Biochemist: The target is fatty acid-binding protein homolog 7 from Rhabditomorpha, or possibly one domain of it: MASMNDFIGRWKLVQTENFDEYMKEIGVGLITRKAAAHLKPILEIRLDGETWNFDQFSTFKNTKLSFKLGEEFVENSPDDRTYNSLFTFENGKLTHRQNKIKENHKSSVLTTWLENGKLIQTYQSGDVICRREWERE

The starting minibinder is: PSPALRRRIRRLQPRVAAFLRRVRRRQAEVAGSGDGEEKKRLAEAESFAKRILSILKSALREEDEEDAEDKLEVLEEIFEDLVEEFQ

Here is the predicted structure of the unmutated complex.
């Protein structure tokens, strides 16, 4: 069973499925969705004390996310959606719950785990499920 | 970067600048309308065009040829999608 410390490092996106449909479901604008299809982000995962940092780097845009396991926080997306969010780690899987604050936003659940040396993510909102796979850089 | 890559960057810059001017004219045309979705779409296009121009300027100073070429390829793809959306 993988430890979450096994997630630490730099990861390059190598496979994505249904990401446009997921972004559309959660309300991401058309132009942003089209641009995202061209990006090859690097995900850097670091632990500083008890604070996890998930930083994404791409040619066009960088994003940063910091959190502590088990501790709810207000998360703001770059496209002005807001969530009450919580990260938990159990049975080798990191679960990121994004509970909407505004009625017209959509809640989401993101799950991350290691599989055969790859970092695997699923993103789900309603019936829409996206899968992304990352390899160590 | 190489002279060839610099030439590609410098050809793209005026195309993006012209596109940004068209977006801004469109924004002015719809400023008083109730079409919130079109306003949002135009704001996104403006933001992306400005960002592309900024990155192109940086790419002209990039010493790493491969990094500059990788940046340019991504920006060309994004820009072609923007043009297609607004033709």

Structural biologist: All the structures and outcomes here are computed, and none is measured by experiment.

Biochemist: Up, down or flat: predicted binding after Glu44Ser in the binder?

Structural biologist: Down. Glu44, on the binder's second helix, lies against the target's Gly29 and Ile31 and hydrogen-bonds to its Thr32. Serine only grazes Ile31 and Thr32. It has a hydroxyl but is probably too short to make the bond, so glutamate stays.

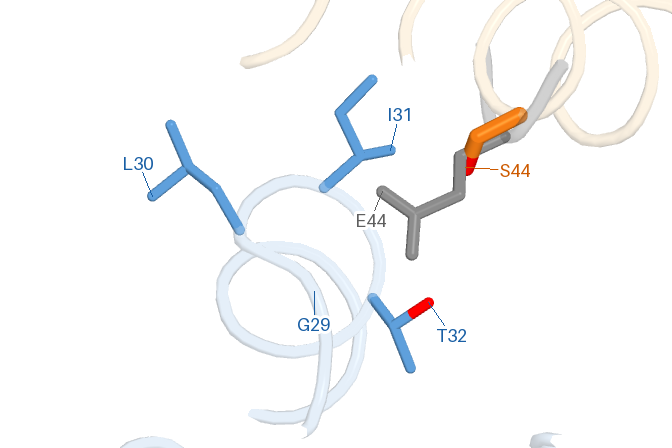
Glu44Ser beside target Gly29, Leu30, Ile31 and Thr32, with the old side chain gray, the new one orange and the target's residues blue. Dashes in these pictures mark polar contacts in a single prediction; the discussion ignores those that don't recur across predictions.

Biochemist: Is the Glu44His mutant predicted to bind better than the best design so far?

Structural biologist: No, it comes out poorer. Histidine keeps no lasting contact with the target, and the binder's Asp81 also stops packing against target His38. The ring can form hydrogen bonds, but it apparently cannot stand in for a flexible, negatively charged side chain here.

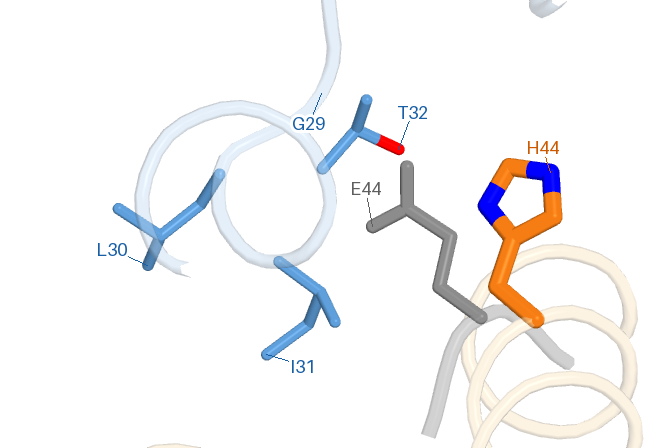
Glu44His with target Gly29, Leu30, Ile31 and Thr32.

Biochemist: What happens to modelled binding with Glu85Ser?

Structural biologist: It likely stays put. Glu85, near the end of the binder's third helix, only brushes the target's Leu30 and Lys34, and serine brushes just Lys34. Neither seems to contribute much, and the mutation is not kept.

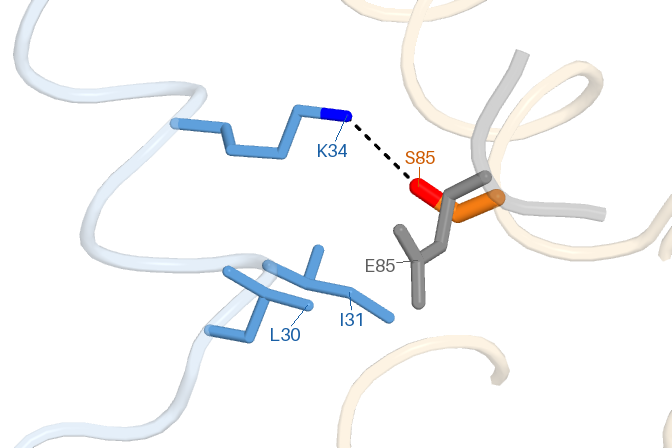
Glu85Ser near target Leu30, Ile31 and Lys34.

Biochemist: Is Glu44Lys a predicted gain in affinity?

Structural biologist: No, it reduces the computed affinity. Lysine still rests on target Ile31 but loses Gly29 and the hydrogen bond to Thr32. The binder's Leu75 also comes off target Phe60, and its Asp81 no longer packs on His38. Length alone seems insufficient: lysine can donate hydrogen bonds, but cannot accept them as glutamate does.

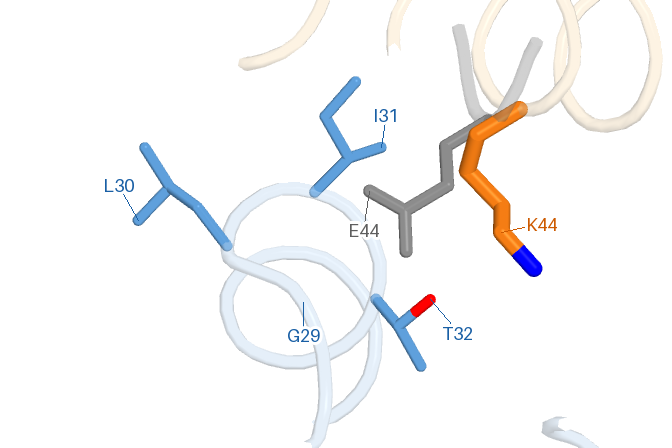
Glu44Lys with target Gly29, Leu30, Ile31 and Thr32.

Biochemist: Which way does predicted binding move with Arg51Phe?

Structural biologist: Downward. Arg51, on the second helix, lies against Phe60 in a target loop and hydrogen-bonds to its backbone. Phenylalanine keeps the packing but cannot make that bond. The binder's Val74 gains contact with Phe60, but its Phe48 and Ile78 lose theirs, and Phe48 also leaves Thr32. Arginine may hold the loop where its neighbours can pack around it. The starting design remains the best design so far.

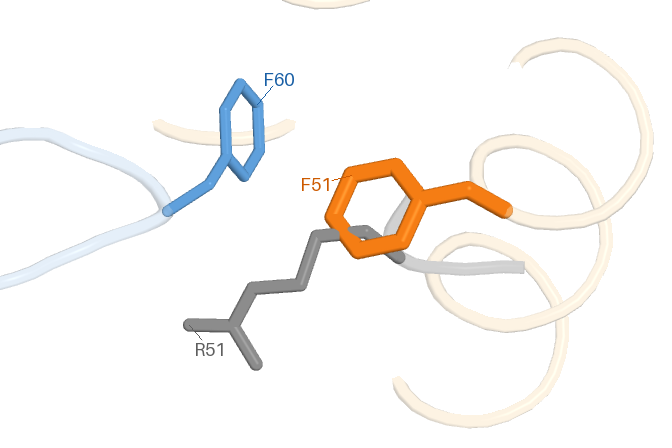
Arg51Phe next to target Phe60.

Biochemist: Arg41Leu: is modelled binding up, down or flat?

Structural biologist: Up. Arg41, on the second helix, hardly reaches the target's Ile31, whereas leucine settles against both Leu30 and Ile31. These are greasy side chains on a target helix, and a nonpolar partner probably covers them better than a charged one. This mutant becomes the best design so far.

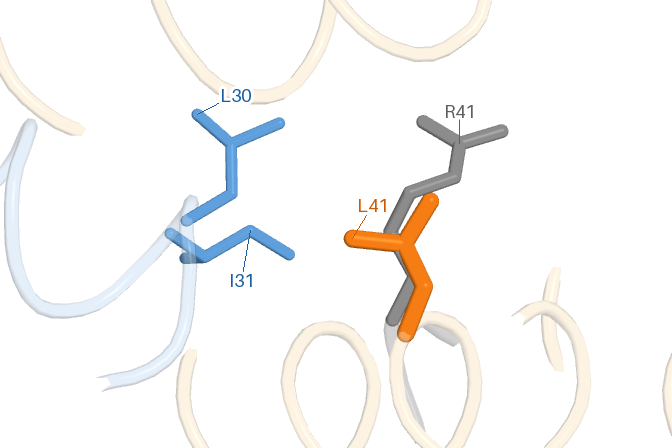
Arg41Leu facing target Leu30 and Ile31.

Biochemist: With Leu41 in place, is the Glu85Val version expected to be a better binder?

Structural biologist: Yes, it is predicted to be better. In this background Glu85 rests on target Leu30, and valine packs against both Leu30 and Lys34. The gain comes even though binder Ile78 loses contact with target His38, and binder Phe86 with Ile31. Serine made no difference here in the starting design, so the likely benefit is added nonpolar surface more than removal of the charge. Val85 is carried forward with Leu41.

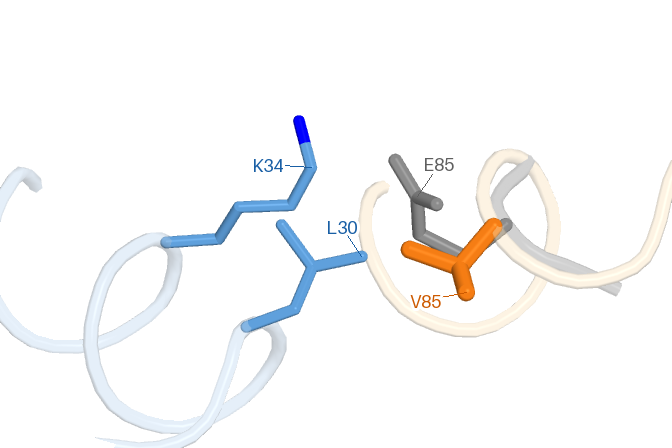
Glu85Val with target Leu30 and Lys34.

Biochemist: What does Leu82Tyr do to predicted binding?

Structural biologist: It likely goes down. Leu82, on the third helix, packs on the target's Ile31. Tyrosine keeps that contact, adds Lys34 and hydrogen-bonds to the Ile31 backbone. The binder's Ile52 also meets target Phe60, and its Ile78 regains His38. These added contacts do not explain the decline, though the bulky ring may fit poorly. Leucine stays.

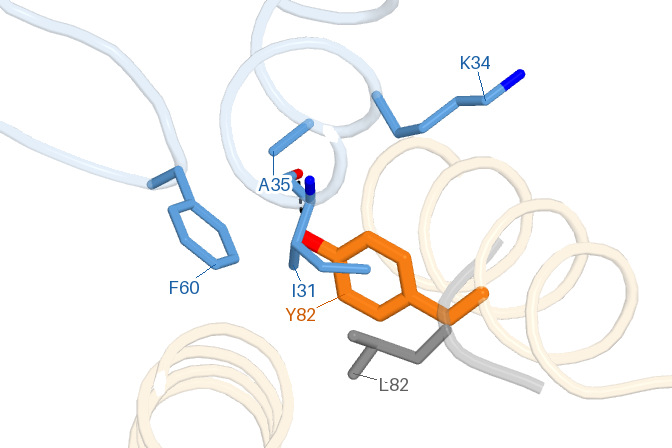
Leu82Tyr among target Ile31, Lys34, Ala35 and Phe60.

Biochemist: Does Asp70Arg raise the computed affinity?

Structural biologist: No, predicted affinity is about the same. Asp70, on the third helix, has no stable contact with the target, and arginine only skims its Thr59, while binder Leu41 slips off target Leu30. The position seems too peripheral for a charge reversal to matter, and the mutation is dropped.

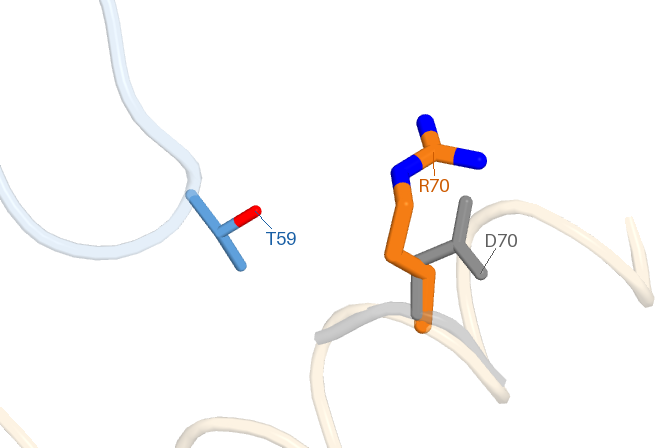
Asp70Arg near target Thr59.

Biochemist: In which direction does Phe86Leu take modelled binding?

Structural biologist: Nowhere; it stays flat. At this end of the third helix, phenylalanine and leucine both just graze target Ile31. The binder's Val85 picks up contact with Ile31, with no clear benefit. The aromatic ring appears dispensable, but the best design so far keeps it.

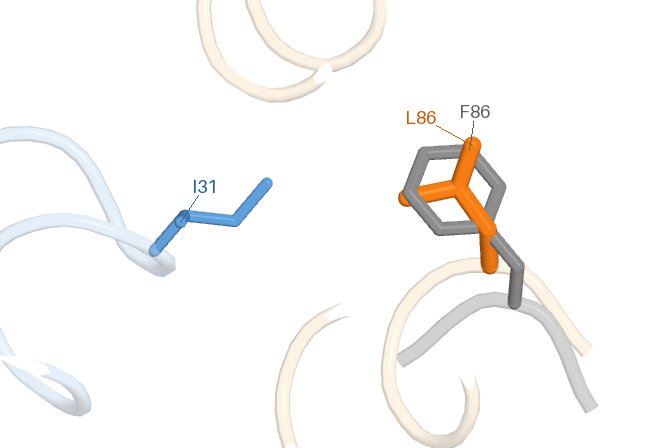
Phe86Leu near target Ile31.

Biochemist: Up, down or flat for predicted binding with Leu82Thr?

Structural biologist: Flat. Threonine packs on the target's Ile31 as leucine does, although binder Leu41 loses target Leu30. Taken with tyrosine, this suggests that position 82 tolerates a smaller side chain more readily than a large aromatic one. Leu82 is retained.

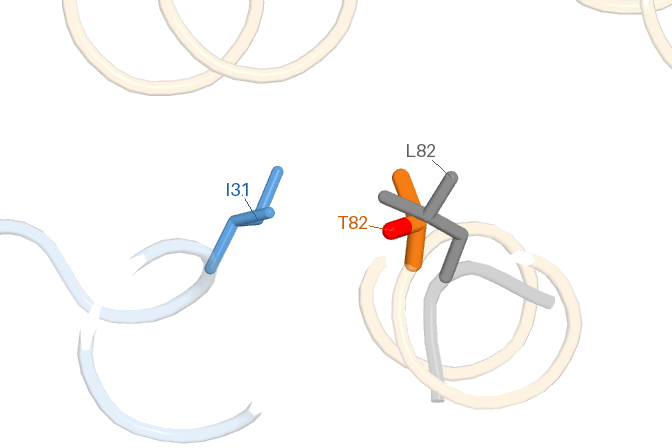
Leu82Thr against target Ile31.

Biochemist: Does the Glu77Asp mutant beat the best design so far in predicted binding?

Structural biologist: No, they are on par. Glu77, on the third helix, packs against the target's His38 and hydrogen-bonds to it. The shorter aspartate keeps the packing and loses the bond. That bond seems to be worth little, perhaps because binder Asp81 also bonds to His38. The mutation is not adopted.

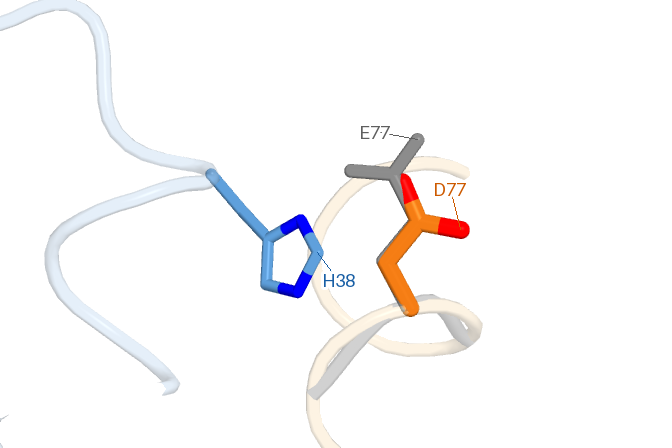
Glu77Asp beside target His38.

Biochemist: And what happens to computed binding with Glu77Gln?

Structural biologist: It likely holds steady. Glutamine has glutamate's length without its charge, and it too rests on target His38 with no hydrogen bond. Neither the charge nor the bond looks essential at this position. Glu77 stays.

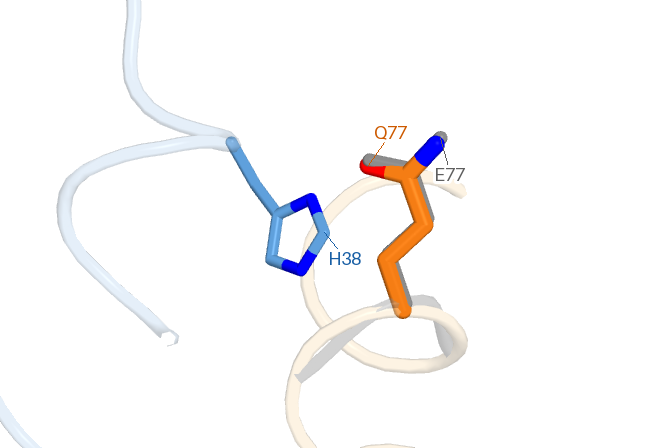
Glu77Gln beside target His38.

Biochemist: Is Glu44Leu expected to be a gain-of-affinity mutation?

Structural biologist: No, predicted affinity falls sharply. In the best design so far, Glu44 hydrogen-bonds to the backbone of target Leu30, Ile31 and Thr32, as well as to the Thr32 side chain. That is where a target helix begins, and exposed backbone NH groups at a helix start suit a carboxylate well.

Leucine can make none of these bonds and keeps only the packing on Ile31, while binder Leu41 loses Leu30. New contacts from binder Ile55, Ile78 and Phe86 to target Thr59, His38 and Ile31, respectively, do not compensate. Capping this helix is probably what serine, histidine and lysine also fail to do, and glutamate stays.

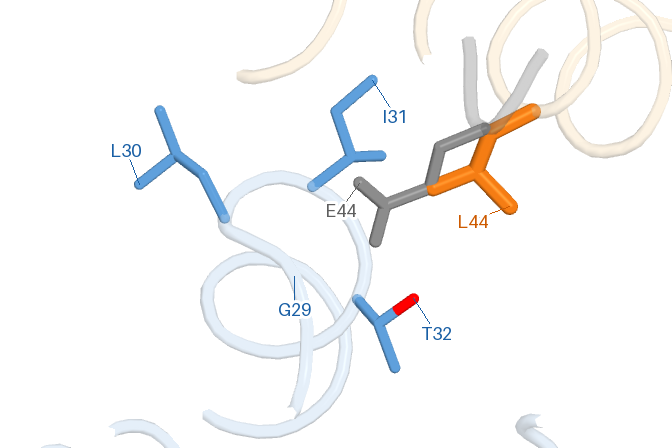
Glu44Leu with target Gly29, Leu30, Ile31 and Thr32.

Biochemist: Which way does Leu41Ala move predicted binding?

Structural biologist: Downward. Leucine covers target Leu30 and Ile31, while alanine scarcely reaches Ile31. The binder's Glu44 also loses its bond to the Thr32 backbone, and a new contact between binder Val85 and Ile31 does not make up for it. Since both arginine and alanine fare worse, position 41 seems to need nonpolar bulk. Leu41 is kept.

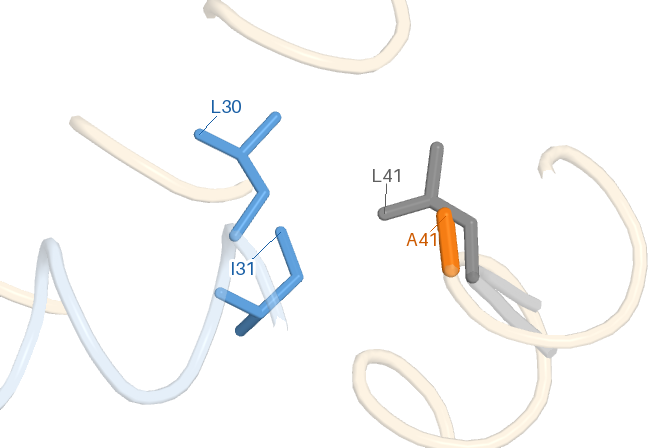
Leu41Ala facing target Leu30 and Ile31.

Biochemist: Modelled binding after Lys40Leu: up, down or flat?

Structural biologist: Flat. Lys40, on the second helix, only brushes Gly27 in a target loop, and leucine makes no persistent contact. Unlike its neighbour at 41, this leucine apparently has no greasy surface within reach. It is not carried forward.

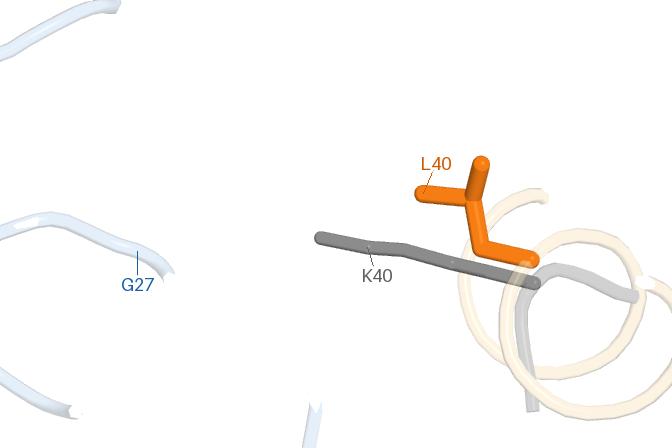
Lys40Leu near target Gly27.

Biochemist: Is the Val74Phe version predicted to bind better than the best design so far?

Structural biologist: No, it is predicted to be poorer. Val74, on the third helix, packs on the target's Thr59. Phenylalanine extends to His38, Leu39 and Phe60 as well, but binder Ile78 loses Phe60 while gaining His38. The ring may be disturbing a well-fitted neighbour, though the contacts alone do not settle the cause. Valine stays.

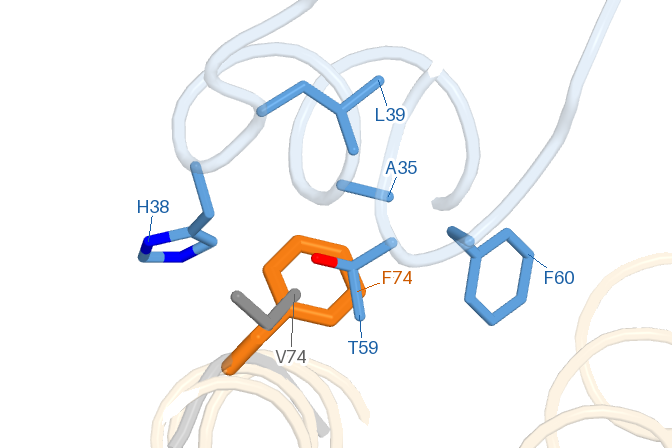
Val74Phe among target Ala35, His38, Leu39, Thr59 and Phe60.

Biochemist: What becomes of predicted binding with Phe48Tyr?

Structural biologist: It likely stays where it is. Phe48, on the second helix, spans the target's Ile31, Thr32, Ala35 and Phe60. Tyrosine preserves all of that and adds a hydrogen bond to Thr32, and binder Ile52 comes into contact with Phe60. The new bond may only repay the cost of taking the hydroxyl out of water. Phe48 remains.

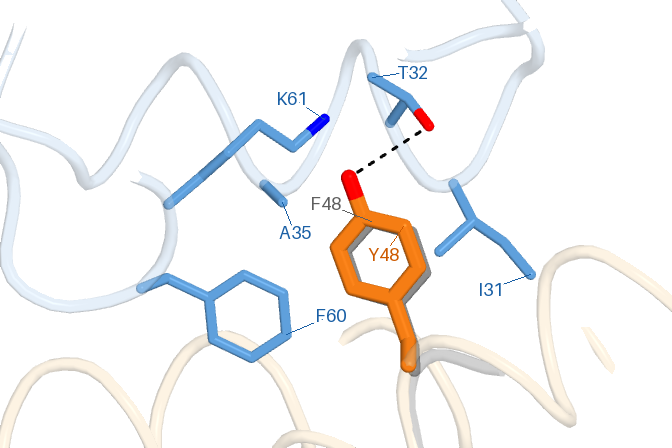
Phe48Tyr among target Ile31, Thr32, Ala35, Phe60 and Lys61.

Biochemist: Which design is best overall?

Structural biologist: The one carrying Arg41Leu and Glu85Val. It is predicted to bind far better than the starting design, and its modelled interface is a confident one. Its sequence is: PSPALRRRIRRLQPRVAAFLRRVRRRQAEVAGSGDGEEKKLLAEAESFAKRILSILKSALREEDEEDAEDKLEVLEEIFEDLVEVFQ

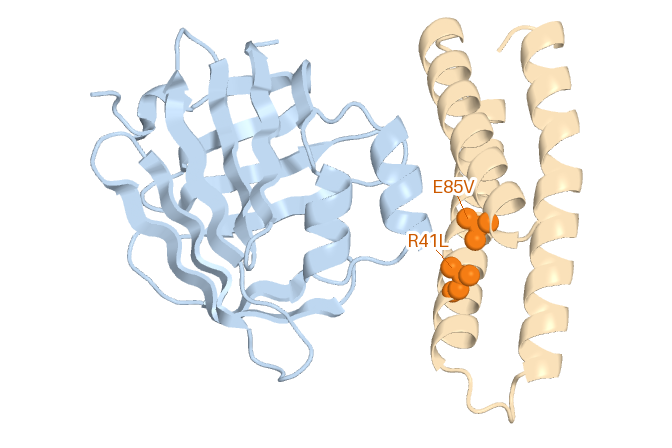
The whole final complex, with the target pale blue, the binder pale orange and the side chains that differ from the start as orange spheres.

Biochemist: So what does this target want from a binder?

Structural biologist: The predictions favor a precise polar anchor surrounded by nonpolar packing. The anchor is the binder's Glu44, bonding to the start of the target helix at Leu30, Ile31 and Thr32. Around it they favor leucine at binder position 41, covering Leu30 and Ile31, and valine at 85, against Leu30 and Lys34. Phenylalanine or tyrosine at 48 bridges that helix and the target's Phe60, while leucine or threonine at 82 serves against Ile31.

At the target's loop, they favor Arg51 bonding to the Phe60 backbone and the compact Val74 against Thr59. The binder's Ile55, Leu75 and Ile78 also pack on Phe60, its Lys71 on Thr59, and its Asp81 bonds to His38, though none of these is tested by mutation. Binder positions 40, 70, 77 and 86 tolerate the changes tried.

The predictions argue against replacing Glu44, especially with leucine, against shrinking Leu41 to alanine, and against aromatic rings at 51, 74 and 82. Extra contacts alone are no guarantee of better predicted binding: the gains here come from putting modest nonpolar side chains where charged ones sit loosely beside the target's Leu30 and Ile31.